Client: The target is an HTH hxlR-type domain-containing protein.

Target sequence: MEAIIGPGKCPDVYDRNCPSRGILEHVTSRWGVLVLAALLDGTHRFSELRRRVMGVSEKMLAQTLQTLERDGFVLREAHPVIPPHVDYSLTPTGEDVARQVASLARWCETSLPRVEAARSVYDAQKAASHSAAALGSPGPDTGTARVRQ

Starting minibinder: PEEKEDEELYERILDDLMDAWAEFSYDNDEEETIRALAKYFEKQYNIKDEEDVEKLDELYKKFIENGEDIEEFLEKLAELLAEIKEKQKKRKQ

Predicted structure:
């Protein structure tokens, strides 16, 4: 895949100085991934995004939207109506990346049962290991031989 | 029924405030934005009762002077506006 590597391009997201890494950080950020995925469903008002992306503050949502707008992924359209509002939508480039991150979000949703099963196995093993350590720790064997019960 | 109706009014007002804030704040500093919000919604809700205007002015002044969180301010403003709308509704029967 050498064809995409040329002068002035940076294909290496593992390099902290690569501009492509900054893009990756924006679209996978805590709120960026959710905003992009939500906008695949169509145009949203600010308040609609605020409610849909549960837990985001107004300031964090505004900052996230401005970052994505600056990157050319989000189109902001202000409407001089009563009351005034702003519509947010995806640009064509934004749609490309939003499909990528939405696929990840969907994987999380569909894979939850498998993850929960793995968590249950891990937690059970940690609990059993903790109980075994407690039974083998300074109890009847280490200084209370006469209280072996 | 009445609690559900009140909650729907509050939520609608809060949404309108968030949308207006997002519009007004894009190119304006925080003080300009808050003044615009207060004046705009005072006019839109036809708020002429001197006591209500005074409550609105006091809320605005507290935010500007104390540097409150915008999220908390919008919630407080929505509560006040909802209260005022209910009072206006009762006066008009």
């Amino acid at each position: 895949m050498e064809a995409i590597i040329g002068p002035g391009k940076c294909p290496d997201v593992y390099d902290r100085n690569c501009p492509s890494r900054g893009i990756l950080e924006h679209v996978t950020s805590r709120w960026g991934v959710l905003v992009l995925a939500a906008l695949l469903d169509g145009t949203h008002r600010f308040s609609e995004l605020r409610r849909r992306v549960m837990g985001v503050s107004e300031k964090m949502l505004a900052q996230t939207l401005q970052t994505l707008e600056r990157d050319g992924f989000v189109l902001r359209e202000a409407h001089p109506v009563i009351p005034p509002h702003v519509d947010y939508s995806l640009t064509p480039t934004g749609e490309d990346v939003a499909r990528q991150v939405a696929s990840l979000a969907r994987w999380c949703e569909t894979s939850l049962p498998r993850v929960e099963a793995a968590r249950s196995v891990y937690d059970a093993q940690k609990a059993a290991s903790h109980s075994a350590a407690a039974l083998g720790s300074p109890g009847p064997d280490t200084g209370t031989a006469r209280v072996r019960q | 029924p009445e609690e559900k109706e009140d909650e729907e009014l509050y939520e609608r007002i809060l949404d309108d405030l968030m949308d207006a804030w997002a519009e007004f704040s894009y190119d304006n500093d925080e003080e300009e934005t808050i003044r615009a919000l207060a004046k705009y919604f005072e006019k839109q809700y036809n708020i002429k009762d001197e006591e209500d205007v005074e409550k609105l002015d006091e809320l605005y002044k507290k935010f500007i002077e104390n540097g409150e969180d915008i999220e908390e301010f919008l919630e407080k403003l929505a509560e006040l506006l909802a209260e005022i709308k209910e009072k206006q509704k009762k006066r008009k029967q």

Consultant: Every structure and binding outcome here is a computed prediction rather than a measurement.

Client: Does combining D15G, M18E and E23Y in the binder's first helix help or hurt?

Consultant: It helps predicted binding, so this becomes the baseline. D15G gives up a salt bridge with the target's R51, but E18 pairs with both R50 and R51, which methionine cannot do, despite lying near the target's like-charged E58. At binder position 23, glutamate rests only against the target's V86, whereas tyrosine also covers A78, H79, P80 and P84. Matching the arginines' charge and laying a ring on a largely nonpolar patch are both plausible gains, though this step cannot separate them.

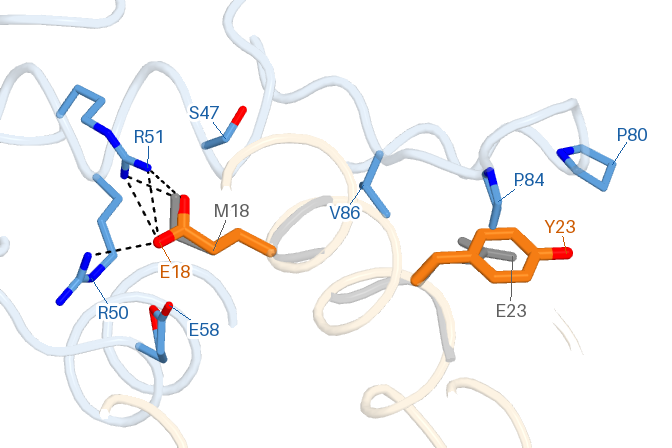
E23Y and M18E near the target's R50, R51, P80, P84 and V86, with old side chains gray, new ones orange and target residues blue. The close-ups each come from a single predicted structure, whose polar contacts are dashed; some don't hold up in repeat predictions, and the text doesn't count them.

Client: With Y23F, Y26M and I70L, is the binder stronger or weaker?

Consultant: Neither; predicted binding is comparable, and the baseline stays. F23 covers the same target patch and adds H85, suggesting that the tyrosine hydroxyl is dispensable. M26 loses a hydrogen bond to the target's E69 but still lies against R76, while L70, in helix 4, keeps contact with K59. The binder's E11 salt bridge to R51 and A22 backbone hydrogen bond to R76 also disappear, without a net cost.

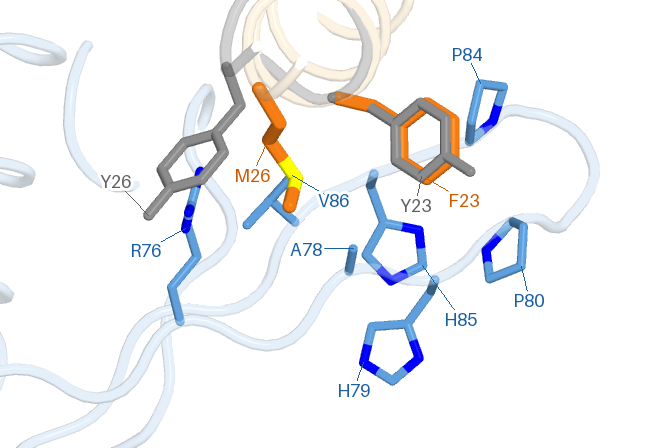
Y23F and Y26M beside the target's R76, A78, P80, P84 and V86.

Client: Would E71Q strengthen the binder's grip?

Consultant: No, modelled binding stays roughly where it is, so E71 remains. This helix 4 glutamate forms a salt bridge with the target's R50 but sits close to the acidic E58. Glutamine hydrogen-bonds to R50 instead, so losing an attraction and a repulsion together may even out.

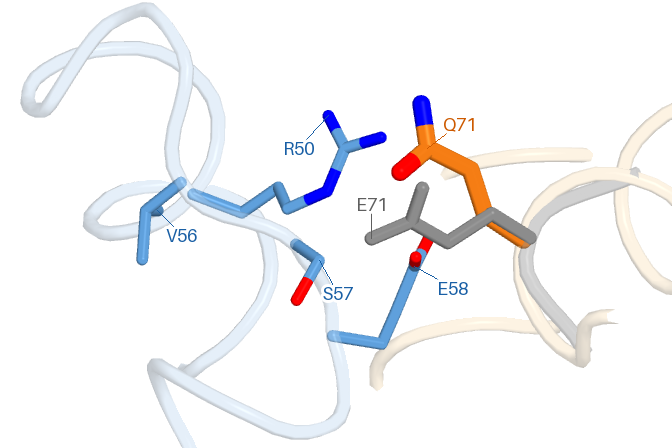
E71Q with the target's R50, S57 and E58.

Client: Give me a call on A20S: keep, cut or indifferent?

Consultant: Indifferent; predicted binding is flat, and alanine stays. Both side chains sit against the target's P84 from helix 1, and serine adds a hydrogen bond to its backbone. That bond may merely replace one with water.

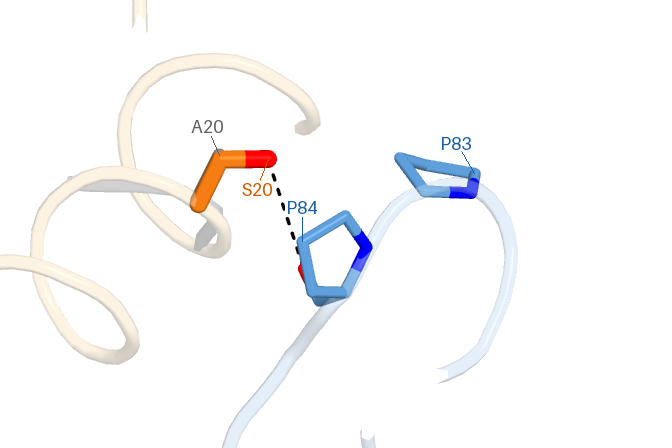
A20S next to the target's P83 and P84.

Client: True or false: E11G, Y23N and L74Y together would favor binding over the baseline.

Consultant: False; they are predicted to disfavor it heavily and are dropped. G11 loses the salt bridge to the target's R51, and glycine tends to loosen a helix. N23 hydrogen-bonds to the target backbone at H79 and H85 but no longer covers A78 and P80. Y74, in helix 4, meets E58 as leucine does, and the binder's W21 loses contact with the target's F46. Reduced nonpolar packing is a plausible cause, but no single mutation can be blamed.

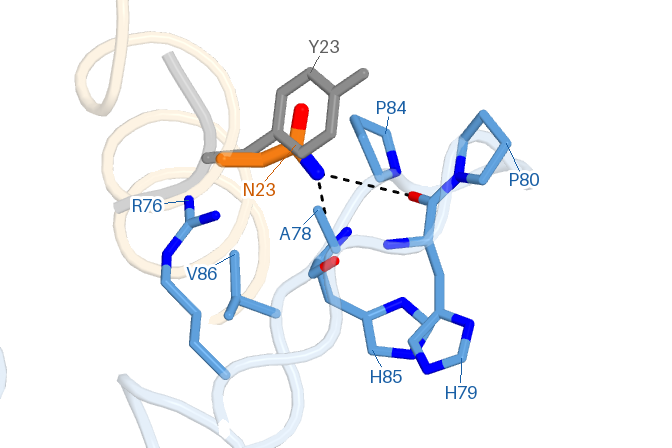
Y23N among the target's A78, H79, P80, P84, H85 and V86.

Client: Does G15V help or hurt?

Consultant: Neither, by prediction, so glycine stays. Both residues only graze the target's S47 and R51 from helix 1, so the added bulk seems to find little to hold.

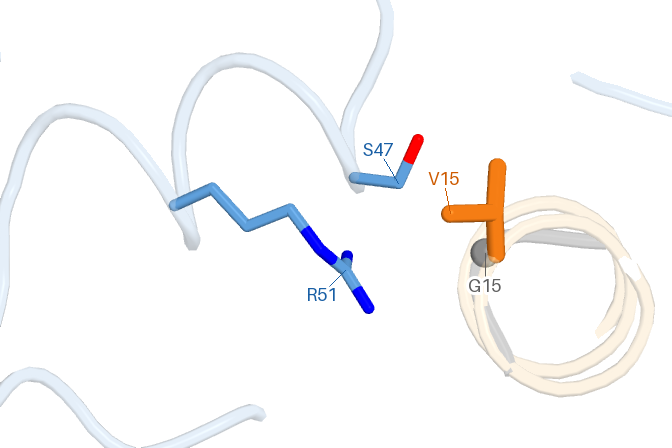
G15V near the target's S47 and R51.

Client: Would you call the binder stronger or weaker with E11H, Y23R and L74V?

Consultant: Much weaker in the prediction, so the baseline stands. H11 has no lasting target contact, and the shorter V74 hardly reaches E58. R23 retains much of the target patch and hydrogen-bonds to the H79 backbone, but loses P80. The binder shifts position, and its E18 no longer pairs with R51. Both sets that replace the ring at 23 with a polar side chain fare badly, though both also change positions 11 and 74.

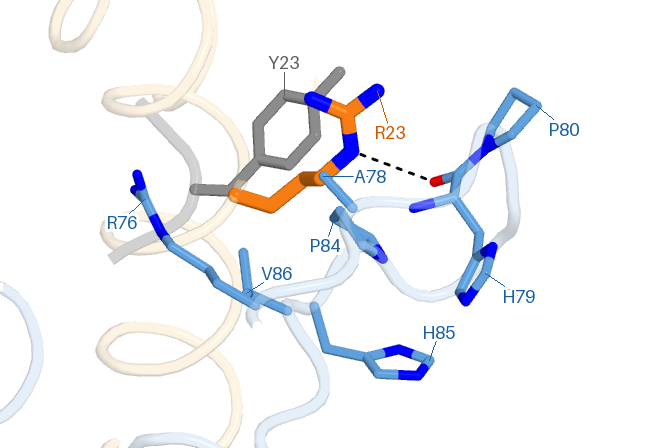
Y23R among the target's A78, H79, P80, P84 and V86.

Client: Would Y40S tighten the hold on the target?

Consultant: Yes, it strengthens predicted binding and joins the baseline. Tyrosine here in helix 2 leans on the target's P83 and P84, while serine only brushes P84. The binder's F41 and Q44 now reach P83, so removing the ring probably lets its neighbors settle against this loop. The binder's E71 also loses its close like-charge encounter with the target's E58.

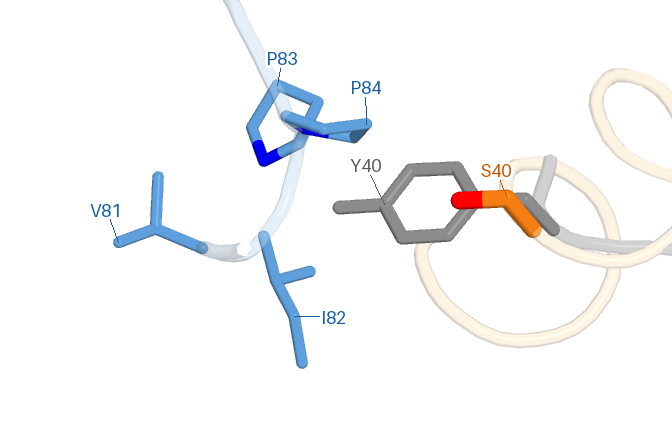
Y40S beside the target loop containing I82, P83 and P84.

Client: What is your call on A22L?

Consultant: Cut; predicted binding worsens. The helix 1 alanine rests on the target's F46, and its backbone hydrogen-bonds to R76. Leucine reaches further, to V86 and Y88, but that bond goes, and the binder's W21 and E18 lose their packing against F46 and E58, respectively. The larger side chain seems to crowd a snug spot.

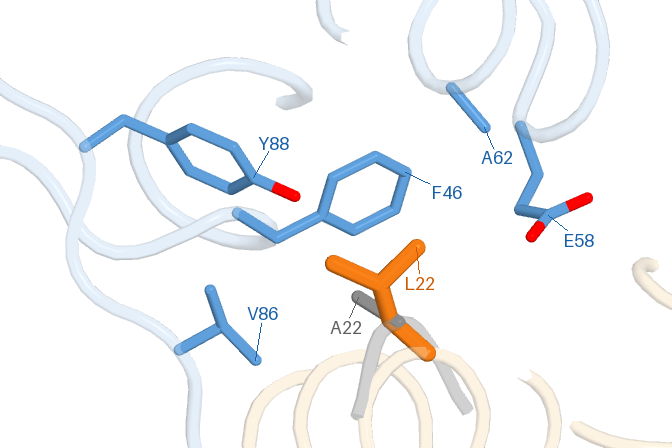
A22L facing the target's F46, V86 and Y88.

Client: True or false: F24Y would favor binding.

Consultant: False; binding is expected to be unaffected, and F24 stays. Either ring lies against the target's P84 from helix 1, and the added hydroxyl finds no partner on the target.

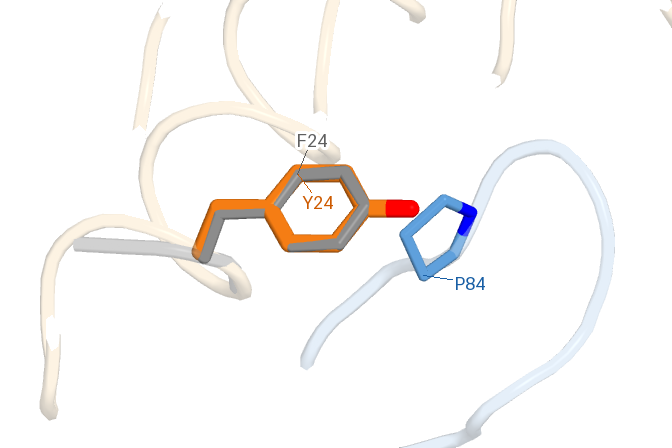
F24Y beside the target's P84.

Client: Does E71S help or hurt?

Consultant: Neither, as modelled, so the baseline is unchanged. Serine gives up glutamate's salt bridge to the target's R50, its packing on R50, S57 and E58, and a hydrogen bond to the E58 backbone, but it hydrogen-bonds to R50. As with glutamine, a neutral polar group appears sufficient here.

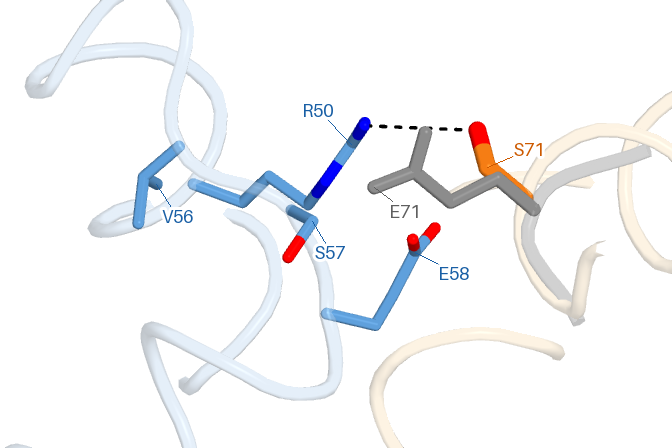
E71S with the target's R50, S57 and E58.

Client: Do D16G, E18R and E71L make a stronger or weaker binder?

Consultant: Weaker, by prediction, and they are not carried forward. G16 loses contact with the target's P83. R18 gains a salt bridge to E58, but forfeits those to R50 and R51 and puts positive charge beside R50. L71 touches E58 and offers R50 no polar partner. Stripping both acids from around these arginines probably costs binding, although the mutations' shares are unknown.

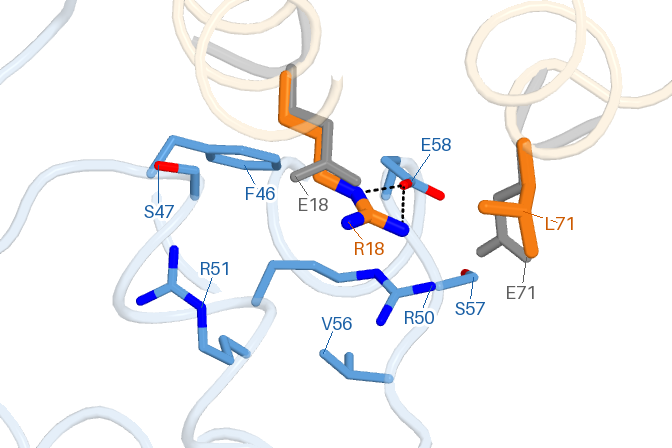
E18R and E71L near the target's R50, R51 and E58.

Client: Would L14P, E18K and D19Y strengthen the grip?

Consultant: No, they greatly weaken the predicted grip and are discarded. No reliable bound arrangement emerges, so I can only reason from the baseline. There, the binder's L14 just skims the target's R51, but proline could disrupt helix 1. E18K reverses the charge facing R50 and R51. D19Y removes an acid that forms a salt bridge with the target's R45, hydrogen-bonds to the side chain and backbone of S47, and rests against H85. Any of these could be damaging.

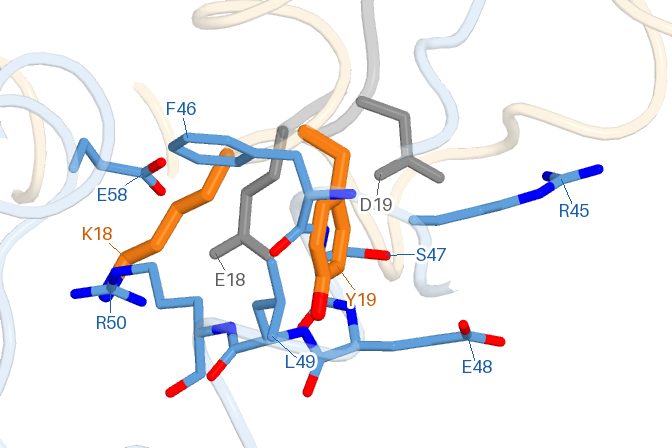
D19Y and E18K laid onto the baseline's pose, near the target's R45, S47, R50 and E58.

Client: Keep, cut or indifferent on W21Y?

Consultant: Indifferent; computed binding is level, and tryptophan stays. From helix 1 it spans the target's F46, E58, K59 and A62, while tyrosine reaches only F46 and E58. A salt bridge from the binder's E30 to K59 also goes. A smaller ring may suffice as long as it still meets F46.

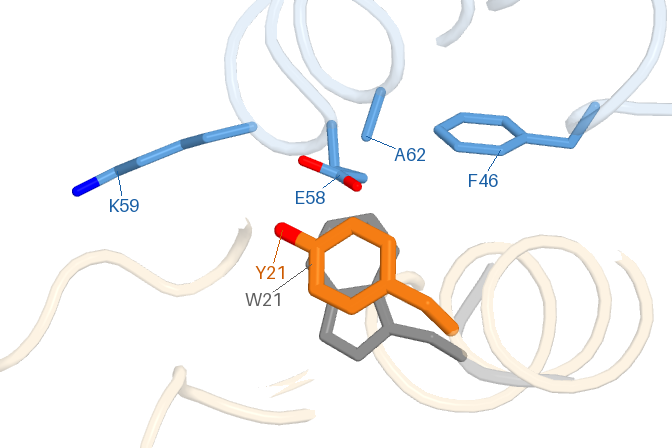
W21Y against the target's F46, E58, K59 and A62.

Client: True or false: Y45H would favor binding over the baseline.

Consultant: False; the prediction is essentially unchanged, so Y45 remains. Neither side chain at this helix 2 position makes a sustained target contact, which likely explains why.

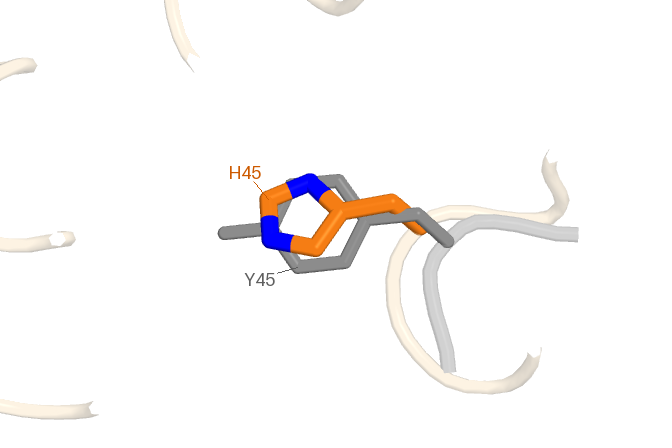
Y45H, with no target residue close enough to be drawn.

Client: Does the combination of L14F, E18K and A22I help or hurt?

Consultant: It hurts predicted binding badly and is set aside. F14 makes no stable target contact. K18 lies against the target's F46, R50 and E58 without glutamate's salt bridges. I22 keeps the backbone bond to R76 and adds A62 and V86, while the binder's W21 and E30 lose touch with K59. Charge reversal at 18 and crowding at 22 both fit earlier steps, but their effects cannot be separated.

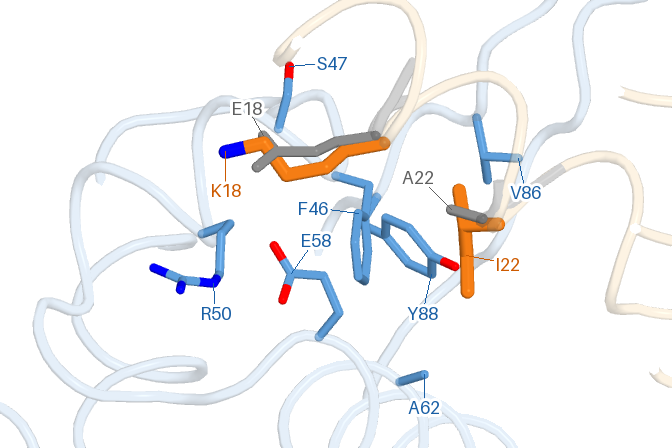
E18K and A22I near the target's F46, R50, E58, A62 and V86.

Client: Is the binder stronger or weaker with A22F alone?

Consultant: Weaker in the prediction, so alanine remains. Phenylalanine extends beyond the target's F46 to A62, V86 and Y88. Yet, as with leucine, the backbone bond to R76 goes, W21 comes off F46, and E18 comes off E58. Bulk here apparently buys its own contacts at its neighbors' expense.

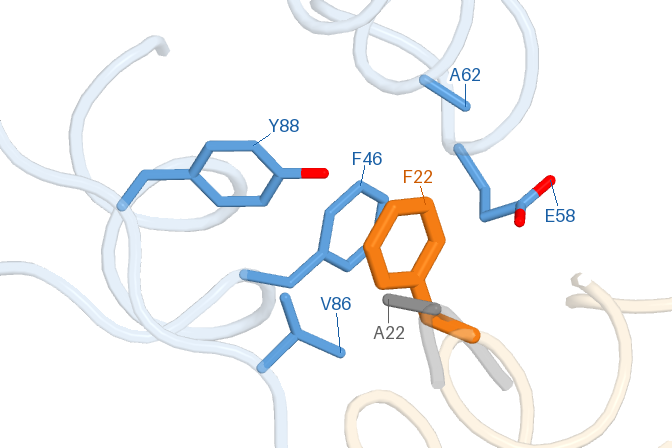
A22F facing the target's F46, A62, V86 and Y88.

Client: Which design comes out best overall?

Consultant: The one carrying D15G, M18E, E23Y and Y40S. It is predicted to bind far better than the starting design, with a confidently modelled interface.

Final sequence: PEEKEDEELYERILGDLEDAWAYFSYDNDEEETIRALAKSFEKQYNIKDEEDVEKLDELYKKFIENGEDIEEFLEKLAELLAEIKEKQKKRKQ

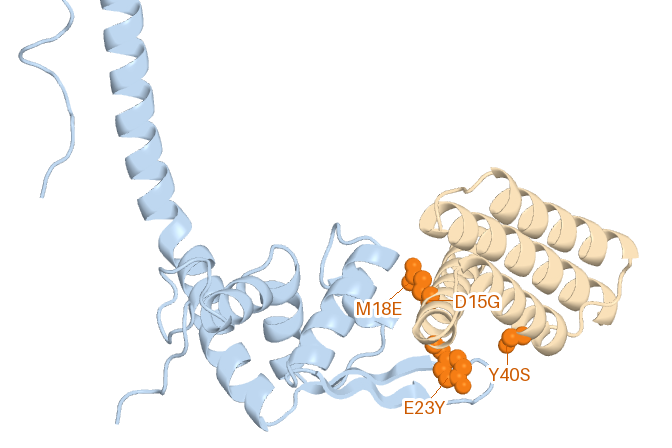
The final complex, with the target pale blue, the binder pale orange and side chains that differ from the start as orange spheres.

Client: What does this target want from a binder?

Consultant: The predictions favor an interface carried mainly by helix 1, with acids facing the target's arginines: binder E18 for R50 and R51, and D19 for R45 and S47. They also favor aromatic rings, tryptophan or tyrosine at 21 against the target's F46, and tyrosine or phenylalanine at 23 over A78, P80, P84 and V86. The evidence for 18, 19 and 23 comes only from combined mutations.

Small side chains are favored at two binder positions, each changed on its own: alanine at 22 beside the target's F46, and serine at 40, where F41 and Q44 can then meet P83. Position 71 accepts glutamate, glutamine or serine facing R50, and the swaps at 15, 20, 24 and 45 make little difference.

The clearest thing to avoid is bulk at 22. With less certainty, the predictions also argue against positive charge at 18, losing the acid at 19, replacing the ring at 23 with asparagine or arginine, and putting proline within helix 1.